# Substitutions in a nanobody against a phasin family protein

The target is a phasin family protein from a Gammaproteobacteria bacterium.

Target sequence: MNTMERQAALGREWFELNTGTLRRLAELQTEGVQKVFETNRTFAEKLPEVKDITSFMELQREYGEAMWNGFTEGMKANGEVLKEAVESAGELLRGAFATEEPKAPETTKKSAKPAAAKAAA

Starting nanobody, numbered sequentially along the chain: QVKLEESGGGLVQAGRSLRLSCAASEHLLSFKKMGWFRQAPGKERESVAVINWIVDYMSYADSVKGRFTISRDNAKKTLYLQMNSLKPEDTAVYYCAAQGREEPEFGSWGQGTQVTVSS

This is the structural model for those sequences.
Amino acid sequence: MNTMERQAALGREWFELNTGTLRRLAELQTEGVQKVFETNRTFAEKLPEVKDITSFMELQREYGEAMWNGFTEGMKANGEVLKEAVESAGELLRGAFATEEPKAPETTKKSAKPAAAKAAA
Amino acid sequence: QVKLEESGGGLVQAGRSLRLSCAASEHLLSFKKMGWFRQAPGKERESVAVINWIVDYMSYADSVKGRFTISRDNAKKTLYLQMNSLKPEDTAVYYCAAQGREEPEFGSWGQGTQVTVSS
């Protein structure tokens, strides 16, 4: 296989990876917007049930919790997509240079791992 | 516990096609990656085709690019490997594998299905 054919194959794989990543990110934004609309509709449906200031404050707390949970879940999902895209790109580039590549040292686990380890909560 | 069951292996003549199926006990999107691996007699197990659900990306071993295609049917919880233009060197036991979202490696494996390609 000549160099031009190898470079063209790498370019196609790079394009496919970036396209899949962008598609997944776009889907996450749409899901996030839908969650906001659902949360707003739920809040609006509960407003007529509010009878006093205590009930209103409880409804506001529920709304804030739902919005915060949606936000944190959205951040986590976006972070997973980005982390996986970087890892997949690295695998793709290593394959492009892999014919006689030296073994990588085991010290390459810097900041990329903390997000996965932190998700235990 | 995740269970993966391969099917569709067998004996075929070189140049023909075969489609492998892998039925999963869980929804496919609950995994980070799924893929097909193979092990020929006397050789180490190698990656054949892998799909990454997180970034919607598929990768193939160089030896099978253009001939093999990984695909899925989420409603049936089934992963497929379409193997075209089979060669005798494709003879191996083929395994379906899955990696959980919190796992660093493929941790769930099927029992394997034998594919034999005769000249």
């Amino acid at each position: 296989m000549n160099t031009m054919e190898r470079q063209a194959a790498l370019g196609r794989e790079w394009f496919e990876l970036n396209t899949g990543t962008l598609r997944r990110l776009a889907e996450l934004q749409t899901e996030g917007v839908q969650k906001v609309f659902e949360t707003n509709r739920t809040f609006a449906e509960k407003l007529p049930e509010v009878k006093d200031i205590t009930s209103f404050m409880e409804l506001q707390r529920e709304y804030g919790e739902a919005m915060w949970n949606g936000f944190t879940e959205g951040m986590k999902a976006n972070g997973e997509v980005l982390k996986e895209a970087v890892e997949s790109a690295g695998e793709l580039l290593r394959g492009a240079f892999a014919t006689e590549e030296p073994k990588a040292p085991e010290t390459t686990k810097k900041s990329a791992k903390p997000a996965a380890a932190k998700a235990a909560a | 516990q995740v269970k993966l069951e391969e099917s569709g292996g067998g004996l075929v003549q070189a140049g023909r096609s075969l489609r492998l199926s892998c039925a999963a006990s869980e929804h496919l999107l609950s995994f980070k990656k799924m893929g097909w691996f193979r092990q020929a007699p006397g050789k180490e197990r190698e990656s054949v085709a892998v799909i990454n659900w997180i970034v919607d990306y598929m990768s193939y071993a160089d030896s099978v690019k253009g001939r093999f295609t990984i695909s899925r049917d989420n409603a049936k919880k089934t992963l497929y490997l379409q193997m075209n233009s089979l060669k005798p060197e494709d003879t191996a036991v083929y395994y379906c594998a899955a990696q959980g979202r919190e796992e660093p490696e493929f941790g769930s494996w099927g029992q394997g299905t034998q594919v034999t390609v005769s000249s």

All structures and binding outcomes here come from computation, not measurement.

## Step 1: K to T at position 32, N to R at 52, W to L at 53, V to Q at 55

These substitutions are predicted to be deleterious. In the starting binder, K32 in CDR1 forms a salt bridge with target E84, to which N52 in CDR2 hydrogen bonds. Binder W53 only grazes target R24, while V55 rests against target L17, V81, E84 and A85. The variant cannot be placed reliably. Disturbing the E84 contacts or making position 55 polar could each be responsible.

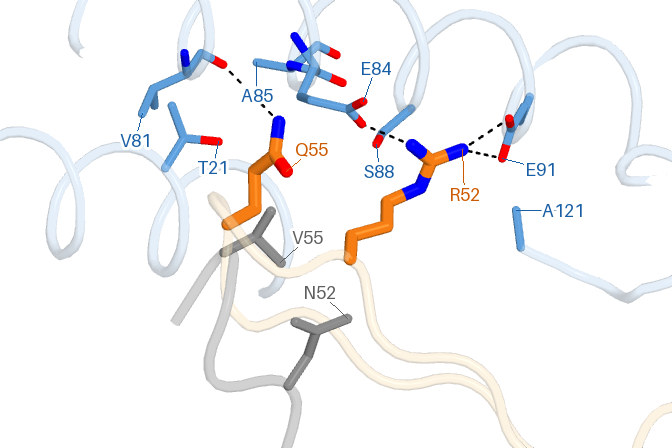
V to Q at position 55 and N to R at 52 near target T21, V81 and E84, with old side chains gray, new ones orange and target residues blue. These views use one predicted model apiece and draw its polar contacts as dashes; the text follows the consensus of the predictions, so the two can differ.

## Step 2: N to D at position 52, D to Y at 56

Predicted binding is weaker with this CDR2 pair, and no dependable pose emerges. Aspartate at 52 would put a negative charge beside target E84, and tyrosine cannot keep the salt bridge from binder D56 to target R23.

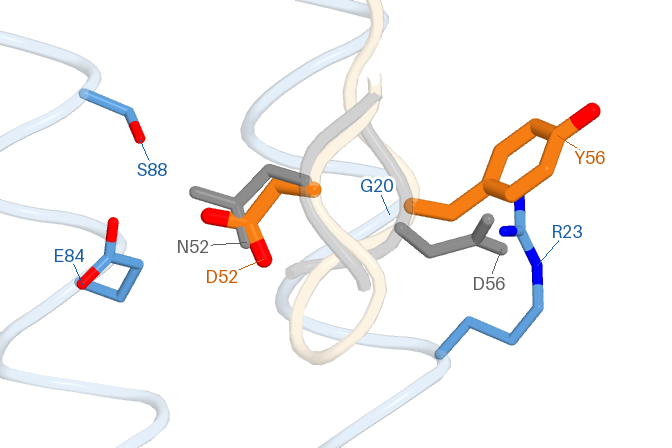
D to Y at position 56 and N to D at 52, overlaid on the incumbent's pose near target G20, R23 and E84.

## Step 3: N to D at position 52, I to M at 54, V to N at 55, Y to F at 57

This broader CDR2 change is predicted to be deleterious. In the incumbent, I54 lies against target E80, V81 and E84, and Y57 against target E16 and L17. The variant's placement is uncertain. Methionine and phenylalanine are fairly conservative, so the acid at 52 and the amide at 55 are likelier culprits, though neither is isolated.

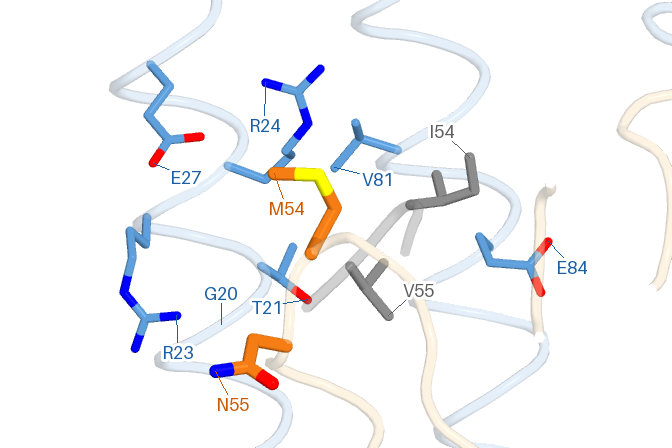
V to N at position 55 and I to M at 54, overlaid on the incumbent's pose near target T21, R24, V81 and E84.

## Step 4: N to T at position 52, R to Q at 101

The pair weakens predicted binding and leaves the pose unresolved. Threonine may be too short to reach target E84 as asparagine does, and glutamine lacks the charge that pairs R101, in CDR3, with target E80.

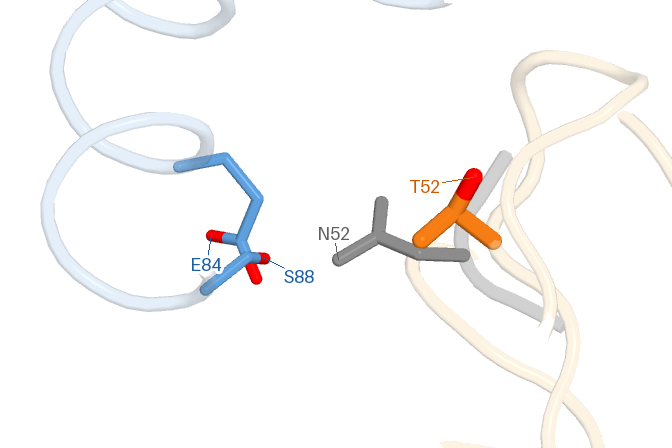
N to T at position 52, overlaid on the incumbent's pose near target E84 and S88.

## Step 5: N to V at position 52

Valine alone is predicted to be deleterious. There is no trustworthy pose to inspect, but its side chain cannot donate a hydrogen bond to target E84. This suggests that binder N52 matters for its amide, beyond the space it fills.

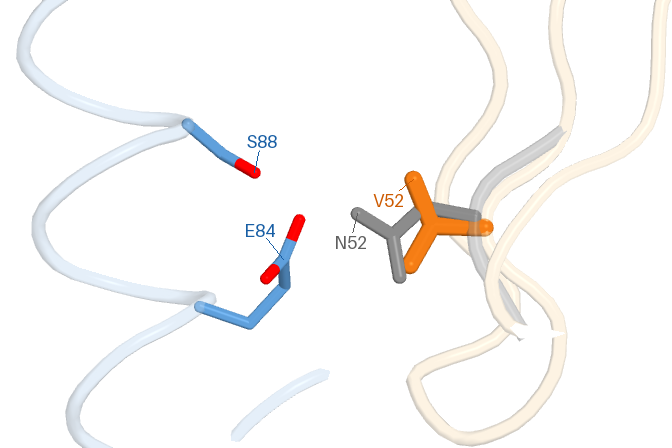
N to V at position 52, overlaid on the incumbent's pose near target E84 and S88.

## Step 6: K to N at position 32, N to Y at 52

Predicted binding is again weaker, with no settled pose. Both original binder residues engage target E84. Asparagine at 32 gives up the positive charge, and a tyrosine ring at 52 may be too bulky.

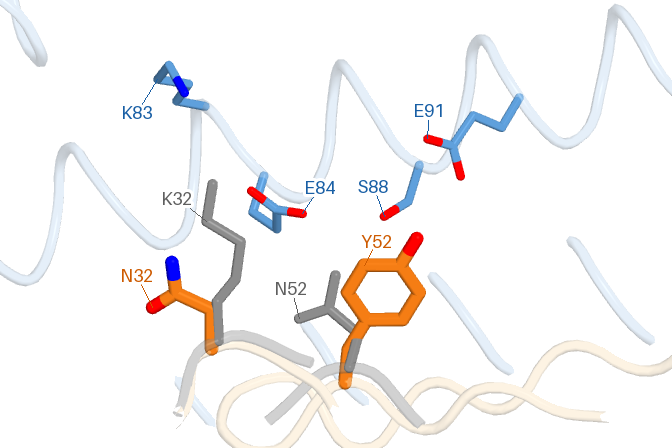
K to N at position 32 and N to Y at 52, overlaid on the incumbent's pose near target K83, E84, S88 and E91.

## Step 7: E to D at position 105

Shortening this CDR3 acid is predicted to be neutral, and the incumbent stays. The pose shifts, but neither side chain touches the target consistently, which fits the lack of effect.

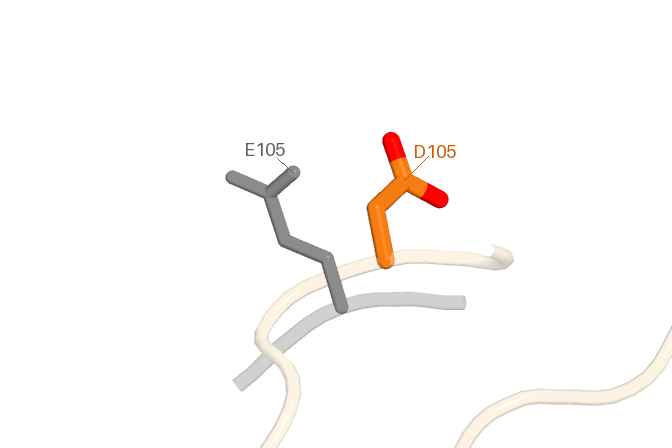
E to D at position 105, with no target residue close enough to draw.

## Step 8: D to H at position 56, R to Y at 101

Together these are predicted to be deleterious. The incumbent pairs D56 with target R23 and R101 with target E80. The variant has no reliable placement, plausibly because largely uncharged rings replace those complementary charges.

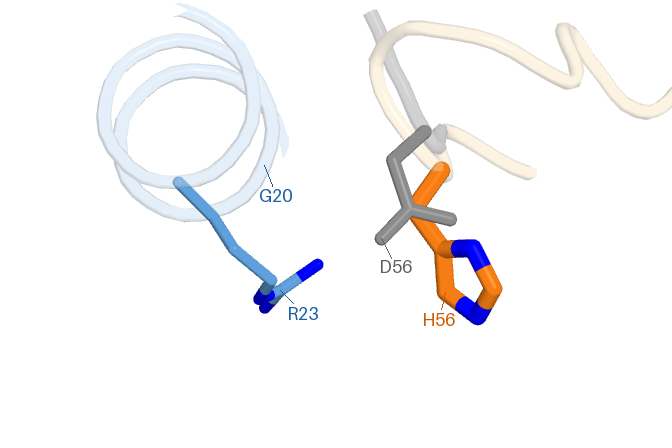
D to H at position 56, overlaid on the incumbent's pose near target G20 and R23.

## Step 9: S to R at position 59, R to K at 101, E to D at 105, G to M at 107

Predicted binding is stronger, and all four substitutions carry forward. Binder S59 in CDR2 has no steady partner, whereas the longer, positive R59 forms a salt bridge with target E13. The pose shifts, position 101 loses its bridge to target E80, and binder V55 leaves target V81. Binder D105 and M107 make no steady contact. R59 is the most visible explanation, but it is not tested alone.

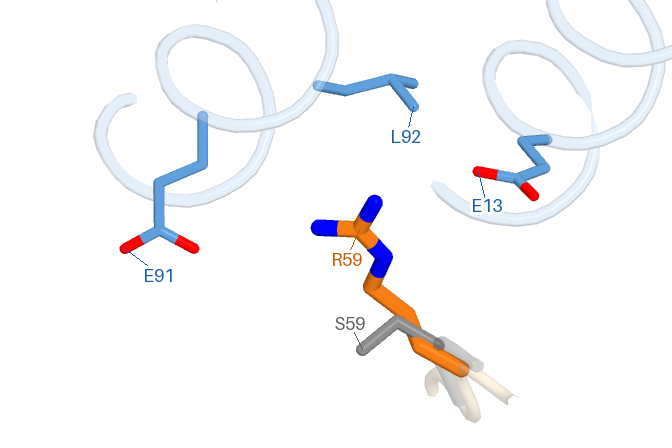
S to R at position 59 near target E13, E91 and L92.

## Step 10: K to N at position 33, I to N at 54

Against the new incumbent, predicted binding is much weaker. Binder K33 only brushes target E84 and E91 here, while I54 packs against target V81 and E84. The variant cannot be positioned with confidence. Losing the nonpolar packing probably hurts, and removing a positive charge near the glutamates may add to it.

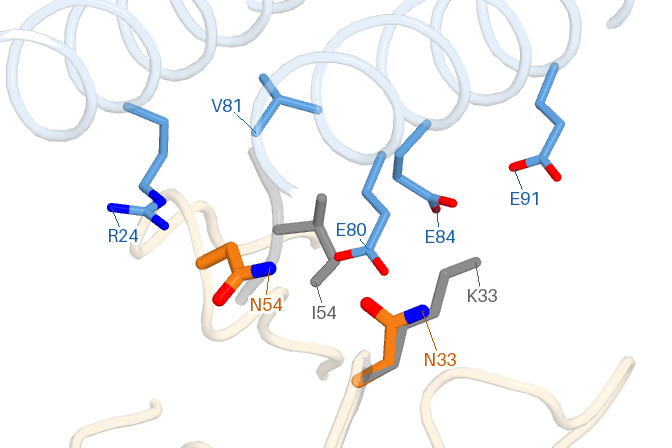
I to N at position 54 and K to N at 33, overlaid on the incumbent's pose near target V81, E84 and E91.

## Step 11: Y to A at position 57

Alanine is predicted to be deleterious, and the pose becomes uncertain. The binder's Y57 ring covers target E16 and L17, a surface that a methyl group probably cannot span.

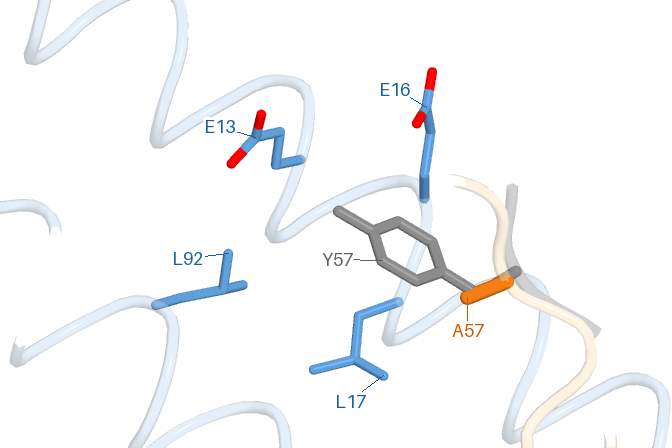
Y to A at position 57 near target E13, E16, L17 and L92.

## Step 12: F to L at position 31, W to L at 53

The two leucines are predicted to be beneficial and join the incumbent. Their own contacts do not explain why: before and after, position 31 has no steady partner and position 53 merely grazes target R24. The effect may be indirect, since the pose shifts and the backbone of binder I54 gains a hydrogen bond to R24, although binder R59 loses its salt bridge to target E13.

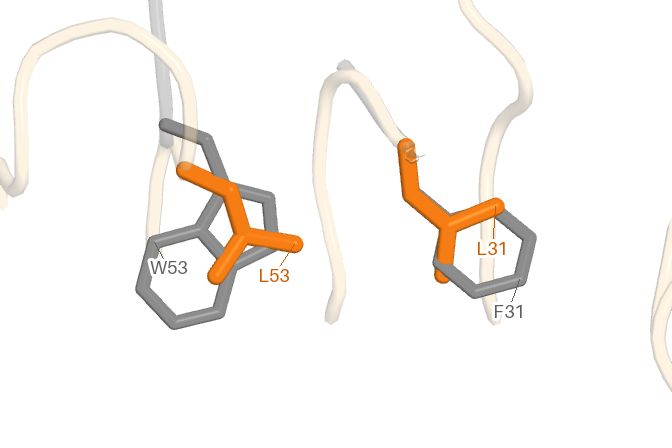
W to L at position 53 and F to L at 31, with the old binder overlaid on the new pose and no target residue close enough to draw.

## Step 13: N to H at position 52, F to H at 106

These histidines are predicted to be strongly deleterious, with no credible pose. In the incumbent, N52 hydrogen bonds to target E84 and F106 leans on target P105. Histidine can donate a hydrogen bond, but its geometry may not suit position 52, and it offers less nonpolar surface at 106.

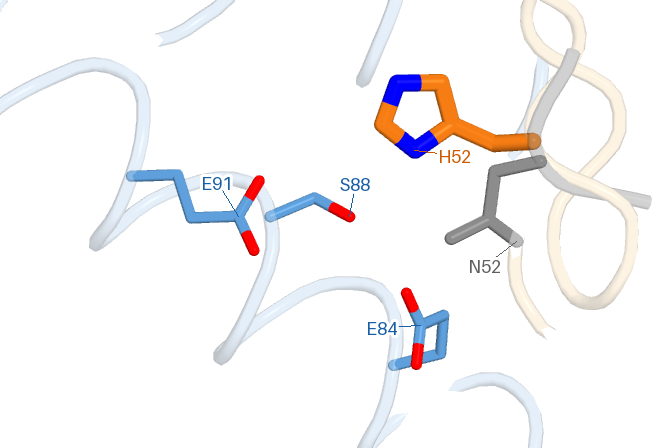
N to H at position 52 near target E84, S88 and E91.

## Step 14: L to Q at position 29, Y to D at 57, R to N at 59, F to D at 106

This set makes predicted binding much weaker. Binder Y57 hydrogen bonds to target E13 and covers E16 and L17; D57 keeps the L17 contact but puts a negative charge beside E16. Binder Q29 trades leucine's packing on target R24 for a glancing contact with target E31, and N59 and D106 have no steady partners.

In the shifted pose, binder I54 loses its backbone hydrogen bond to target R24, and binder R72 comes near that same arginine. Charge repulsion and lost packing probably both contribute.

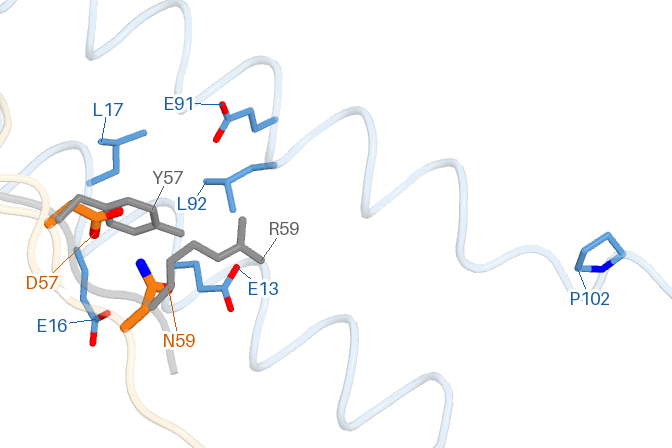
Y to D at position 57 and R to N at 59 near target E13, E16, L17 and E91.

## Step 15: I to R at position 54, Y to L at 57, R to S at 59, D to G at 105

The combination is predicted to be strongly deleterious, and its placement is unreliable. Arginine at 54 would bring charge against nonpolar target V81. Leucine at 57 lacks the ring and the hydroxyl that suit target L17 and E13, and glycine removes the side chain of binder D105, a residue that contacts target T107. Their shares cannot be separated.

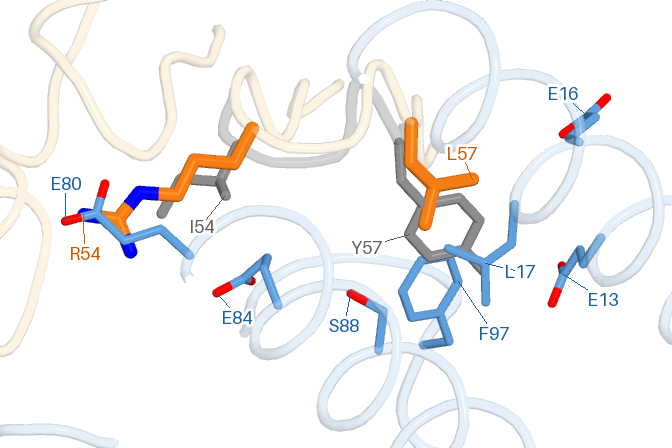
Y to L at position 57 and I to R at 54 near target E13, E16, L17, E80 and E84.

## Step 16: Y to W at position 57

Tryptophan is predicted to be beneficial, and this variant becomes the incumbent. Binder W57 gives up the hydrogen bond to target E13 but still covers E16 and L17, and extends to target S88 and L92. The larger ring appears to bridge two helical stretches better. As the pose shifts, binder R59 regains its salt bridge to E13, and framework S47 packs against target A98 and hydrogen bonds to its backbone.

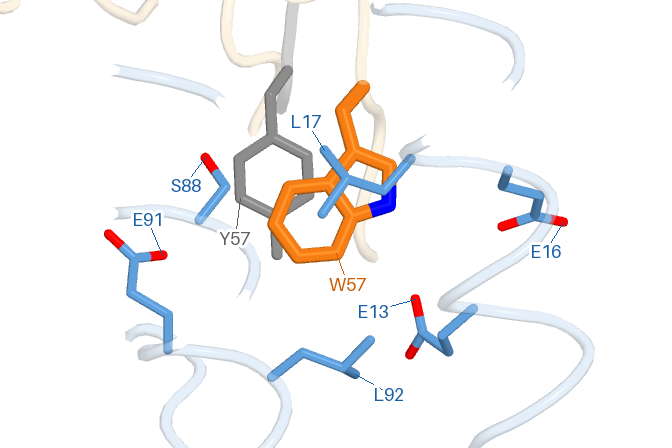
Y to W at position 57 near target E16, L17, S88 and L92.

## Step 17: W to Y at position 57, R to S at 59, D to G at 105, M to G at 107

Predicted binding is weaker with these substitutions. Binder Y57 touches target E13, E16 and L17 but no longer reaches S88 or L92. Serine at 59 loses arginine's salt bridge to target E13, its hydrogen bond to the A96 backbone and its packing on F97. Binder G105 loses the contact with target P102, while position 107 has no steady partner either way.

The pose shifts too, costing binder K32 its packing on target E84 and bridge to E87, and binder S47 its hydrogen bond to target A98. The smaller side chains seem to hold less of the target.

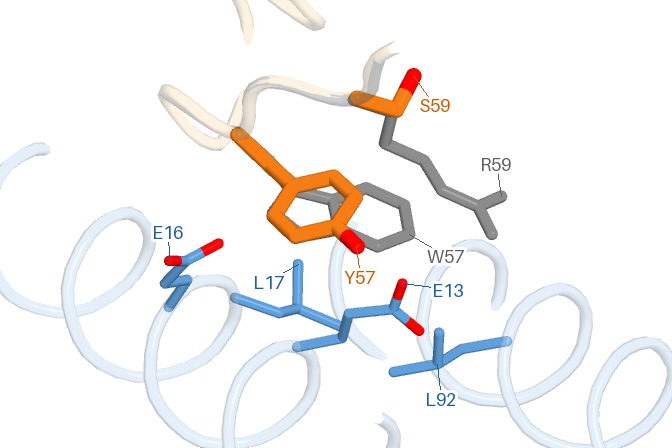
W to Y at position 57 and R to S at 59, with the old binder overlaid on the new pose near target E13, E16, L17 and L92.

## The resulting design and what this target wants

The best design comes from step 16. It carries L31, L53, W57, R59, K101, D105 and M107, and its predicted binding is much stronger than the starting nanobody's, with a moderately confident interface.

Final sequence: QVKLEESGGGLVQAGRSLRLSCAASEHLLSLKKMGWFRQAPGKERESVAVINLIVDWMRYADSVKGRFTISRDNAKKTLYLQMNSLKPEDTAVYYCAAQGKEEPDFMSWGQGTQVTVSS

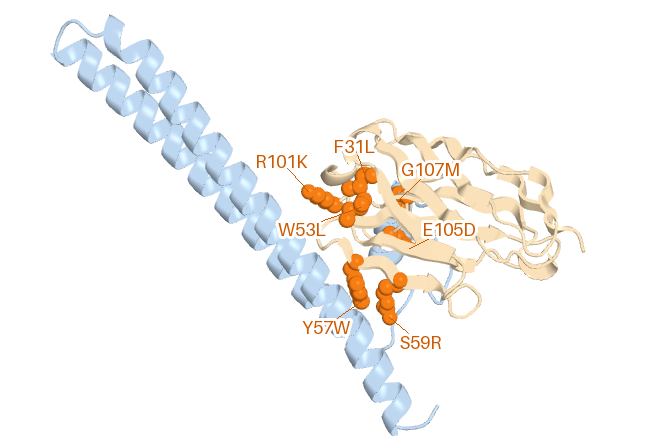
The whole final complex, with the target pale blue, the binder pale orange and side chains that differ from the start as orange spheres.

The predictions favor an interface centered on CDR2. Binder N52 supplies a compact hydrogen bond donor for target E84. Nonpolar I54 and V55 pack against target V81, L17 and A85, while their backbones hydrogen bond to target R24 and T21. Position 57 does best with a large aromatic: tryptophan beats tyrosine, which beats alanine.

Around that core, the predictions favor complementary charges: binder K32 with target E84 and E87, K33 with E91, R59 with E13, K101 with E80, and D56 with R23. None of these is tested alone. Binder S47, V50, R59 and D105 also engage the target loop from A96 to P102, and leucines at binder positions 31 and 53 are favored as a pair.

The predictions argue against replacing N52 or shrinking position 57. Less directly, they disfavor polar side chains at 54 and 55, acids facing the target's glutamates, and removal of the surrounding salt bridges.